The target is a nucleoside-diphosphate sugar epimerase/dehydratase from Fusobacterium, and the chain shown may be only one domain of it. The binder is a minibinder of 65 residues whose interface comes from two helices. Structures were modelled, and whether a substitution helped, hurt or made no difference to binding was likewise judged by computation, not by measurement.

Target sequence: MKNILIIGAGYAGKAVAAGIIEDKIQYNVAGFLDNDDFKVGKKFLGIEVKDKSTNLEKFLKSNKVDICVIASISISKQDLEKLIKILNLNKIEIKIIPNMSQLMMSKNFFLQVKDFEIEDLLGREVV

Starting design: SEEEQERALREFEREYKRIDRIYIREADRIERSDKGEEEKARLNLENYRREVEEAVKLLKRILRQ

The two are predicted to dock like this:
Amino acid sequence: MKNILIIGAGYAGKAVAAGIIEDKIQYNVAGFLDNDDFKVGKKFLGIEVKDKSTNLEKFLKSNKVDICVIASISISKQDLEKLIKILNLNKIEIKIIPNMSQLMMSKNFFLQVKDFEIEDLLGREVV
Amino acid sequence: SEEEQERALREFEREYKRIDRIYIREADRIERSDKGEEEKARLNLENYRREVEEAVKLLKRILRQ
């Protein structure tokens, strides 16, 4: 069973987690990371926000992660590059939700938990 | 346009913070309750669905500006 980490506990990150749960996908969700102090320690759908995203390197020392989904629509290019560098050094498969603006504008993305397949969120290319 | 979509998404994320905090607080309350695991799962999913409804309303408002 693969261990998945979700960076971003905003709308997109919650949608990824909900998709995994709804489709009963055989992932172990290790947690969320989010830089909002209010969220750290809280649980969403039974999944804890373990730490800030800036503590990714520390988190990886103590937790096995096979796949990391970067699900933040407002992350700066500089911050994204830092996260990718850390993840690559730890040989973690990286998924970035492509074309988040189109996905967020889609009625299906916002209407119900069942509107998206998790494979669509993790691997669909929008051209 | 791509610039308009990016502006709308930045505004959405900024405004969504209030919705997000309300519903994650409720999710935490559900998780800390003494209810059984099946009931917690049902309540968490209902809570998430209400959040999605609020988020869709917000996004529609932003896109009409």

The target site mixes greasy and charged surface. Tyr11, Ala15, Ala18, Met100, Met104, Met105, Phe109, Phe110 and Val113 lie in its helices, and Phe44 and Val49 in its strands. Lys14, Lys39, Lys42 and Lys43 supply positive charge, with Asp36 a negative exception nearby. Loop residues, among them Ala9, Gly10, Ile73, Ser74 and Phe116, complete the surface.

In the starting design, helix 1 of the binder set Leu9 and Phe12 against the target's methionines, while Asp20 formed salt bridges with Lys14 and Lys39. From helix 2, Glu51 also paired with Lys14, Tyr48 lay against Lys14 and Ala18, and Leu59 met Met105.

## Round 1: position 55

Tyrosine in place of Ala55, in helix 2 of the binder, ranked about the same as the starting design, which therefore remained the best design so far. Ala55 had packed against the target's Tyr11, and Tyr55 did the same. The larger aromatic side chain gained no additional target partner, which may be why the ranking hardly moved.

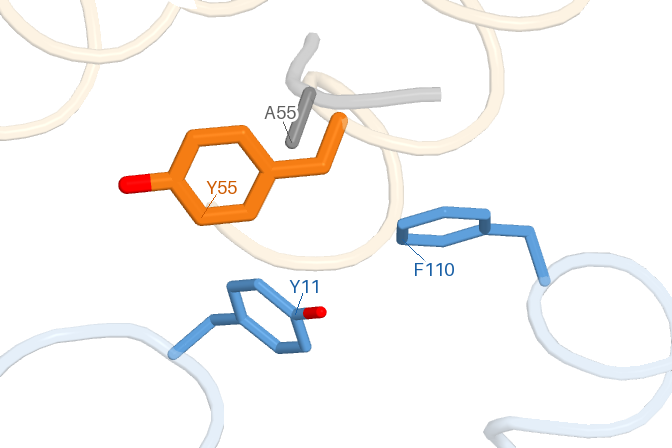
Tyrosine in place of the binder's Ala55 (old side chain gray, new one orange), with the target's Tyr11 and Phe110 in blue. Each close-up shows one of several predicted models, with close polar atoms joined by dashes; a bond that most other predictions lack is treated as absent in the text.

## Round 2: positions 20 and 51

Asparagine in place of Asp20 (helix 1) and lysine in place of Glu51 (helix 2) made a pair that ranked far worse, and neither was kept. Asp20 had formed salt bridges with the target's Lys14 and Lys39, and Glu51 with Lys14. The model could not place the altered binder reliably, so its new contacts cannot be described. A likely reason for the drop is charge: asparagine is neutral, and lysine is positive like the target residues it would face. The two effects were not separated.

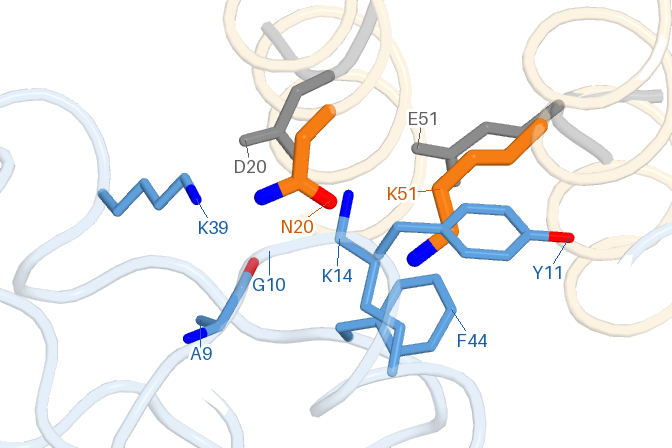
Asparagine in place of Asp20 and lysine in place of Glu51, laid onto the earlier design's pose, with the target's Ala9, Gly10, Tyr11, Lys14, Lys39 and Phe44.

## Round 3: positions 49 and 59

Lysine in place of Arg49 and phenylalanine in place of Leu59, both in helix 2, ranked better together, and both were carried forward. Lys49 kept the salt bridge that Arg49 had made with the target's Glu22, as expected from their shared positive charge. Leu59 had packed on Met105, whereas Phe59 packed on Met104. The binder shifted in its modelled pose, and Leu9 lost its contact with Met104 and Glu31 its salt bridge with Lys43. Phe59 offers a broader nonpolar surface to the methionines, which may have helped, but its share of the gain is unknown.

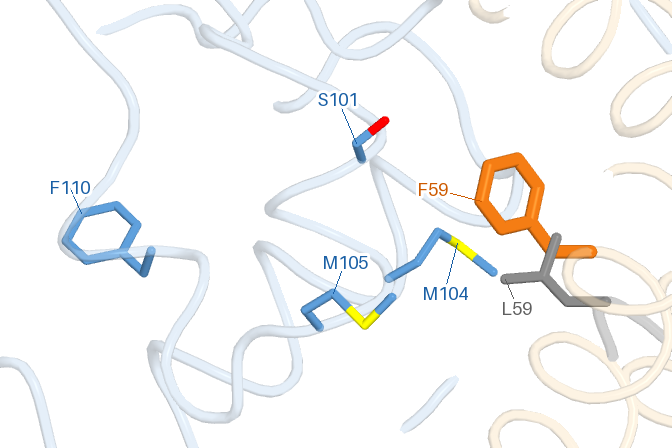
Phenylalanine in place of the binder's Leu59, with the target's Ser101, Met104, Met105 and Phe110.

## Round 4: position 24

Tryptophan in place of Ile24, in helix 1, improved the modelled interface and became part of the best design so far. Ile24 had packed on the target's Phe38, Lys39 and Lys42. Trp24 gave up Phe38 but reached Ala9, Lys14, Phe32, Lys39, Lys42, Lys43, Phe44 and Val49, and its side chain hydrogen-bonded to the backbone of Ala9. The pose shifted again, at some cost: Asp20 lost its salt bridge with Lys14 and came close to the like-charged Asp36. The gain probably reflects the size of tryptophan and its ability to form a hydrogen bond, which the isoleucine side chain lacks.

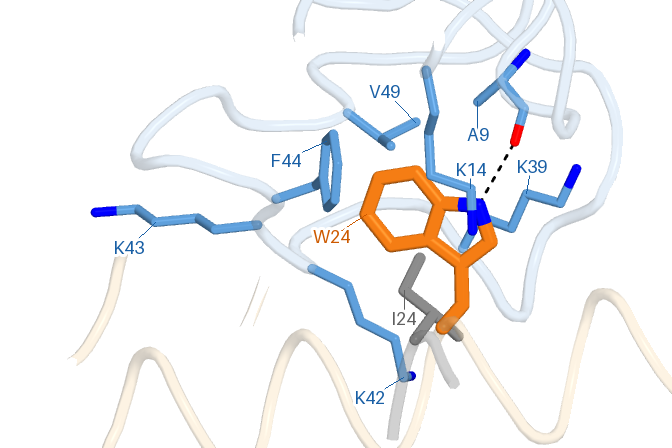
Tryptophan in place of the binder's Ile24, with the target's Ala9, Lys14, Lys39, Lys42, Lys43, Phe44 and Val49.

## Round 5: positions 12 and 25

Tyrosine in place of Phe12 and histidine in place of Arg25, both in helix 1, left the ranking about the same, and neither was adopted. Phe12 had packed on the target's Tyr11 and Met104, while Tyr12 kept only Met104. Arg25 had packed on Phe38, and His25 made just marginal contact with Phe38 and Lys42. Both positions touched the target less, yet the ranking did not fall, and the contacts do not explain why.

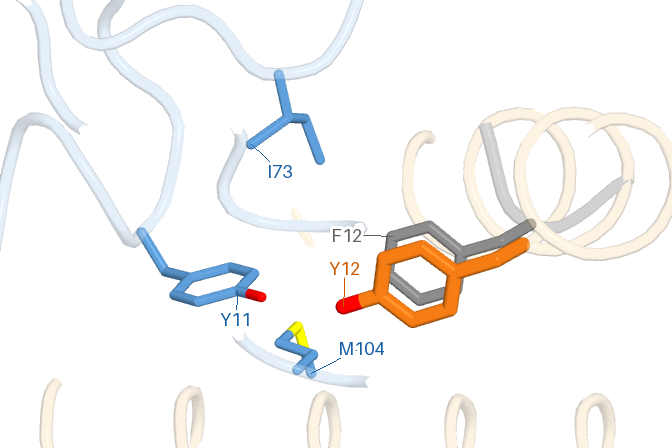
Tyrosine in place of the binder's Phe12, with the target's Tyr11, Ile73 and Met104.

## Round 6: positions 13 and 51

Aspartate in place of Glu13 (helix 1) and aspartate in place of Glu51 (helix 2) made the binder more likely to bind, by the model, and both were carried forward. Glu13 had packed on the target's Ser74; Asp13 packed on Ile73 and Ser74 and hydrogen-bonded to Ser74. Asp51 kept the salt bridge with Lys14. The pose shifted, Asp20 regained its own salt bridge with Lys14 and was no longer crowded against Asp36, and Tyr16 hydrogen-bonded to Lys14. Aspartate keeps glutamate's charge on a shorter side chain, which may have suited one or both places, though the round cannot say which.

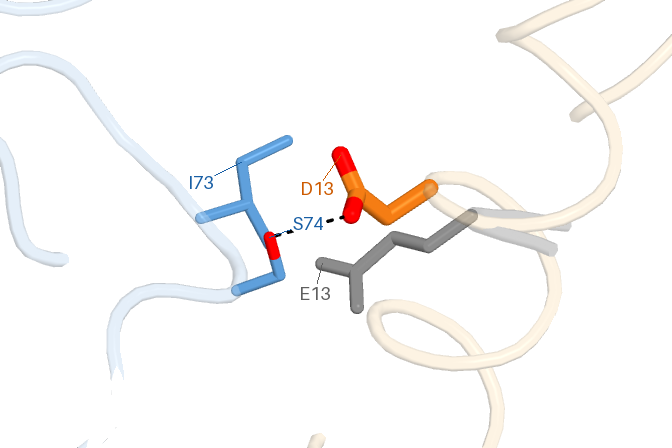
Aspartate in place of the binder's Glu13, with the target's Ile73 and Ser74.

## Round 7: positions 25 and 31

Methionine in place of Arg25 and tyrosine in place of Glu31, both in helix 1, ranked worse together and were dropped. Met25 still packed on the target's Phe38, as Arg25 had. Glu31 had formed a salt bridge with Lys43, and Tyr31 only packed against that lysine. Tyrosine carries no negative charge, so the lost ion pair may account for part of the decline, but the two substitutions were not tested apart.

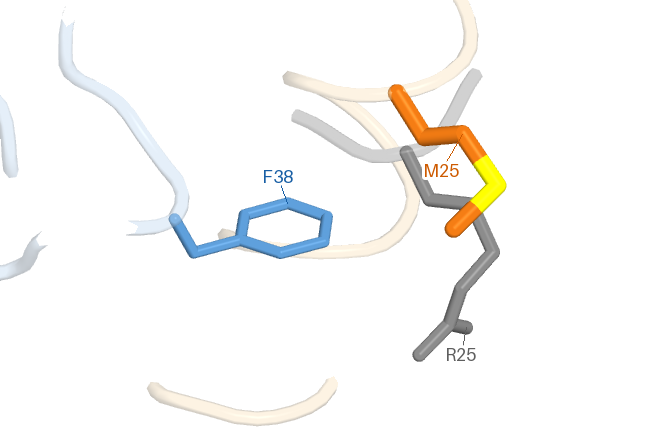
Methionine in place of the binder's Arg25, with the target's Phe38.

## Round 8: positions 5 and 51

Histidine in place of Gln5 (helix 1) and glutamate in place of Asp51 (helix 2) were less likely to bind, by the model, and the best design so far stood. Gln5 had only grazed the target's Ser101, whereas His5 packed on Met105. Glu51 preserved the salt bridge with Lys14. The losses appeared elsewhere: Asp13 gave up its contact with Ile73 and its hydrogen bond to Ser74, and Asp20 again sat close to Asp36. Repulsion between those two negative charges may have contributed. Which substitution set off these changes is unclear.

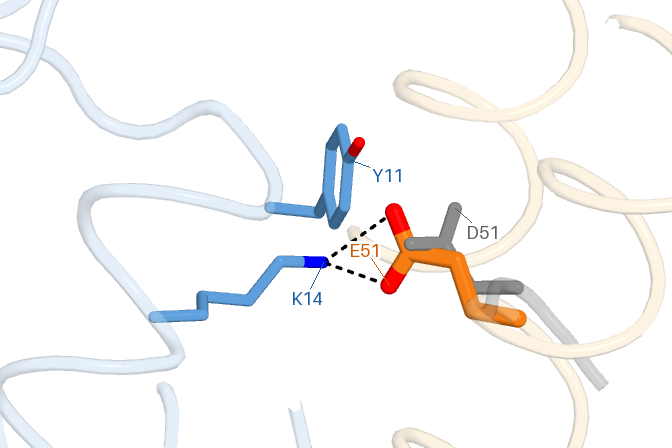
Glutamate in place of the binder's Asp51, with the target's Tyr11 and Lys14.

## Round 9: positions 37 and 51

Tryptophan in place of Glu37 and tryptophan in place of Asp51, both in helix 2, ranked far worse as a pair and were not kept. Trp37 packed on the target's Leu122, which Glu37 had hardly reached. Trp51 packed on Tyr11, Lys14 and Phe44, but the salt bridge between Asp51 and Lys14 was gone. Asp13 also lost its hydrogen bond to Ser74. Tryptophan has no charge with which to answer Lys14, a probable part of the loss despite the wider packing.

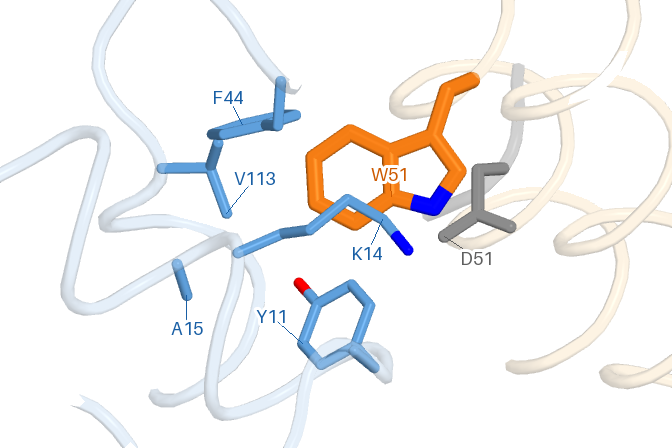
Tryptophan in place of the binder's Asp51, with the target's Tyr11, Lys14, Ala15, Phe44 and Val113.

## Round 10: positions 42 and 48

Leucine in place of Arg42 and leucine in place of Tyr48, both in helix 2, caused the modelled interface to deteriorate, and neither was carried forward. Arg42 had packed on the target's Ile118, and Leu42 held no steady contact. Tyr48 had packed on Ala18 and Phe44; Leu48 kept Phe44, lost Ala18, and touched Tyr11, Lys14 and Ala15. Leucine lacks tyrosine's aromatic ring, which may matter beside Phe44, but this pair alone could not show which position was responsible.

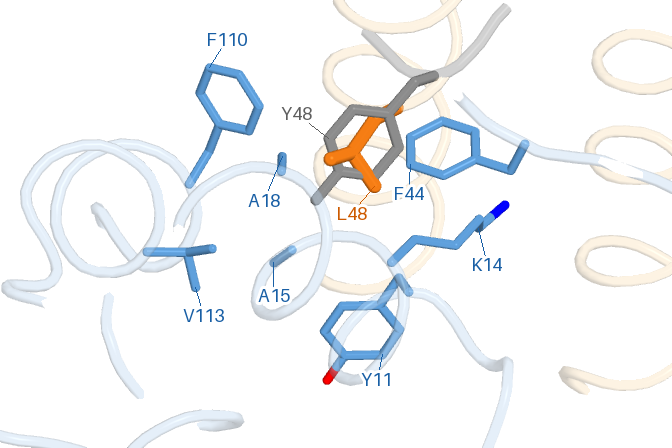
Leucine in place of the binder's Tyr48, with the target's Tyr11, Lys14, Ala15, Ala18, Phe44, Phe110 and Val113.

## Round 11: positions 45 and 55

Isoleucine in place of Leu45 and serine in place of Ala55, both in helix 2, ranked about the same, so the best design so far was unchanged. Leu45 had packed on the target's Phe116, and Ile45 added Ile118 and Leu121. Ser55 still packed on Tyr11, as Ala55 had. Leucine and isoleucine are equally greasy and similar in size, which fits the flat result, although the added contacts brought no visible benefit.

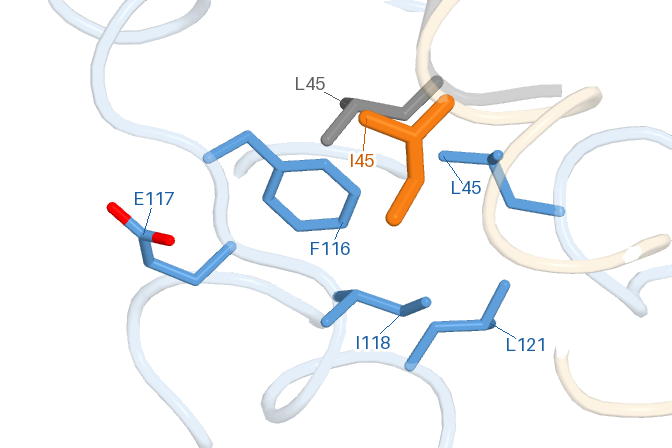
Isoleucine in place of the binder's Leu45, with the target's Leu45, Phe116, Glu117, Ile118 and Leu121.

## Round 12: positions 12 and 24

Lysine in place of Phe12 and phenylalanine in place of Trp24, both in helix 1, ranked far worse together and were set aside. Phe12 had packed on the target's Tyr11, Ile73 and Met104, and Lys12 found no steady partner. Phe24 kept much of tryptophan's packing but lost Phe38 and the hydrogen bond to the backbone of Ala9. A charged side chain fits poorly in a largely nonpolar spot, and phenylalanine's side chain cannot form that hydrogen bond. Either change could have contributed.

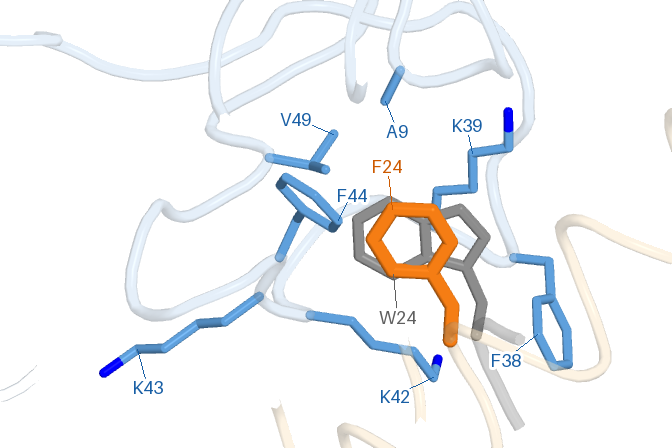
Phenylalanine in place of the binder's Trp24, with the target's Ala9, Phe38, Lys39, Lys42, Lys43, Phe44 and Val49.

## Round 13: position 48

Leucine in place of Tyr48, this time as the only substitution, ranked worse, and tyrosine stayed. Leu48 packed on the target's Lys14, Phe44 and Val113 but again lost Ala18. The decline here belongs to this position alone. It suggests that tyrosine's aromatic ring or hydroxyl is worth more at this spot than leucine's extra neighbors.

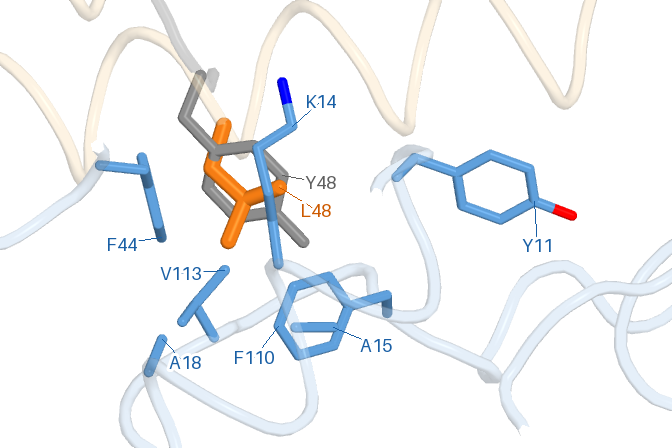
Leucine as the sole substitution, in place of the binder's Tyr48, with the target's Tyr11, Lys14, Ala15, Ala18, Phe44, Phe110 and Val113.

## Round 14: positions 12 and 63

Tyrosine in place of Phe12 (helix 1) and phenylalanine in place of Leu63 (helix 2) were less likely to bind, by the model, and were not adopted. Tyr12 made only faint contact with the target's Tyr11 and Met104, where Phe12 had packed firmly on both and on Ile73. Phe63 packed on Met104, whereas Leu63 had merely brushed Met105. The weaker hold at position 12 may have outweighed the gain at 63, but the pair leaves that open.

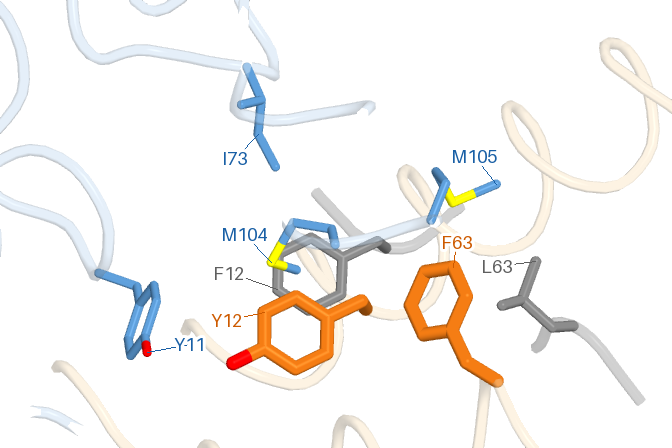
Tyrosine in place of Phe12 and phenylalanine in place of Leu63, with the target's Tyr11, Ile73, Met104 and Met105.

## Round 15: position 16

Isoleucine in place of Tyr16, in helix 1, ranked worse, so the tyrosine was retained. Tyr16 had packed on the target's Gly10 and Tyr11 and hydrogen-bonded to Lys14; Ile16 kept only Tyr11. Nearby, Asp13 lost its contact with Ile73 and its hydrogen bond to Ser74. Isoleucine has no hydroxyl group, so the missing hydrogen bond to Lys14 is a reasonable explanation.

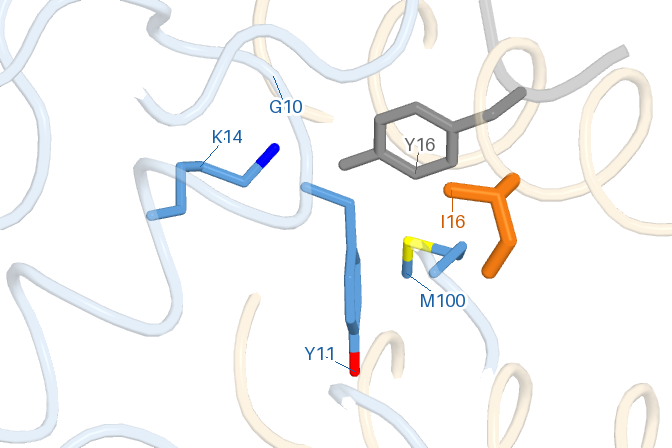
Isoleucine in place of the binder's Tyr16, with the target's Gly10, Tyr11, Lys14 and Met100.

## Round 16: position 12

Tyrosine in place of Phe12, now without a companion, ranked far worse, and phenylalanine stayed. Tyr12 kept the target's Met104 but lost Tyr11 and Ile73, and Val56 in helix 2 lost Phe110. The added hydroxyl makes the side chain more polar, which may suit this greasy spot poorly. The same exchange, paired with His25, had been neutral in an earlier design without Asp13 and Asp51, so its cost may depend on the surroundings.

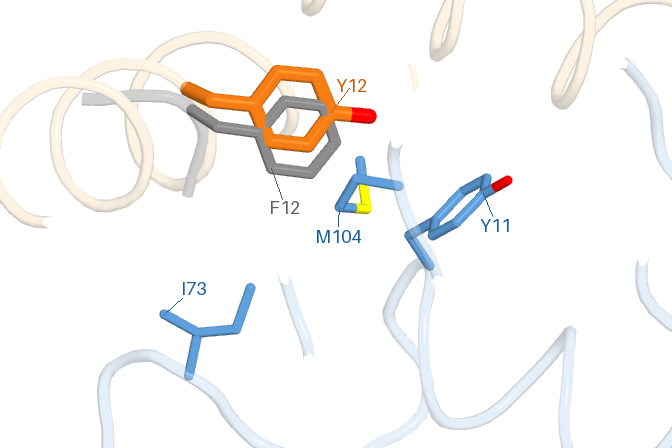
Tyrosine as the sole substitution, in place of the binder's Phe12, with the target's Tyr11, Ile73 and Met104.

## Round 17: positions 38 and 45

Isoleucine in place of Glu38 and valine in place of Leu45, both in helix 2, ranked about the same, and neither was carried forward. Glu38 had packed on the target's Leu122, while Ile38 made only slight contact with Ile118 and Leu122. Val45 kept Phe116 and added Ile118 and Leu121. Valine is still nonpolar, which may be all that position 45 requires.

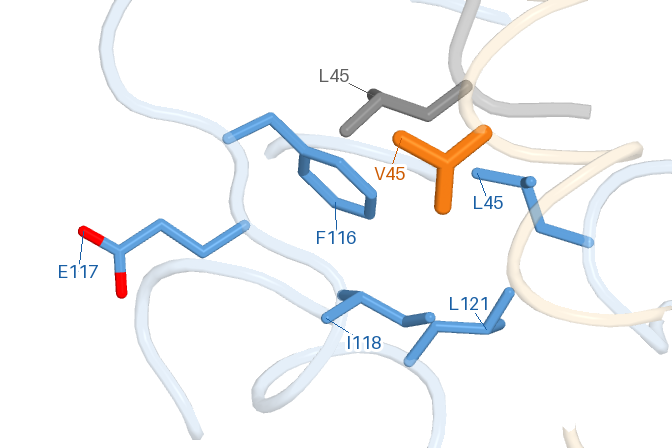
Valine in place of the binder's Leu45, with the target's Leu45, Phe116, Glu117, Ile118 and Leu121.

## The overall best design

The design reached in round 6 remained the best overall and ranked far better than the start. It carries Asp13, Trp24, Lys49, Asp51 and Phe59.

Final design: SEEEQERALREFDREYKRIDRIYWREADRIERSDKGEEEKARLNLENYKRDVEEAVKLFKRILRQ

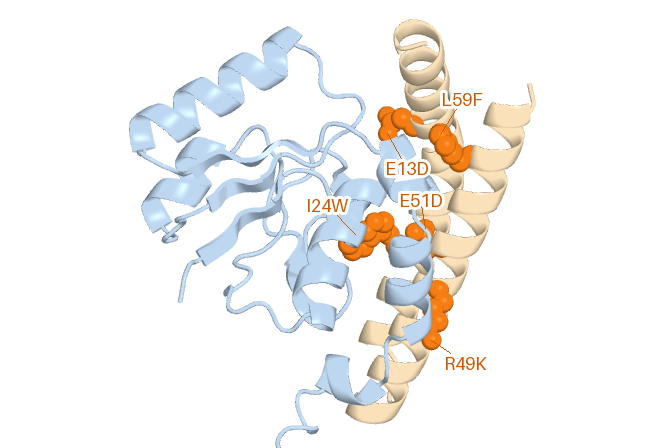
The whole final complex, with the target in pale blue, the binder in pale orange, and the side chains that differ from the start as orange spheres.

## What this target wants from a binder

The predictions favor a binder that meets the target's lysines with acids and its greasy patches with aromatic side chains. In helix 1, position 24 favors tryptophan, which covers the strand lysines, Phe44 and Val49 and hydrogen-bonds to the backbone of Ala9. Position 16 favors tyrosine, which reaches Lys14. Position 12 favors phenylalanine against Tyr11, Ile73 and Met104, although tyrosine was once tolerated there.

In helix 2, Tyr48 was better than leucine both times it was tested. Phe59 suits the methionines, but its benefit was never separated from that of Lys49. Positions 45 and 55 are forgiving: leucine, isoleucine and valine ranked alike at the first, and alanine, serine and tyrosine at the second.

Acids at positions 20 and 51 face Lys14, and every departure from an acid there accompanied a large predicted loss, always in paired substitutions. Aspartate looks preferable to glutamate at 51, and it came in with Asp13, which hydrogen-bonds to Ser74; neither has been credited on its own. Glu31 opposite Lys43 also seems worth keeping, with less certainty.

The main things to avoid are neutral or positive side chains facing the lysines, and polar or charged ones at position 12. Extra contacts are a poor guide by themselves: Trp51 and Leu48 both touched new target residues, yet the designs carrying them ranked lower.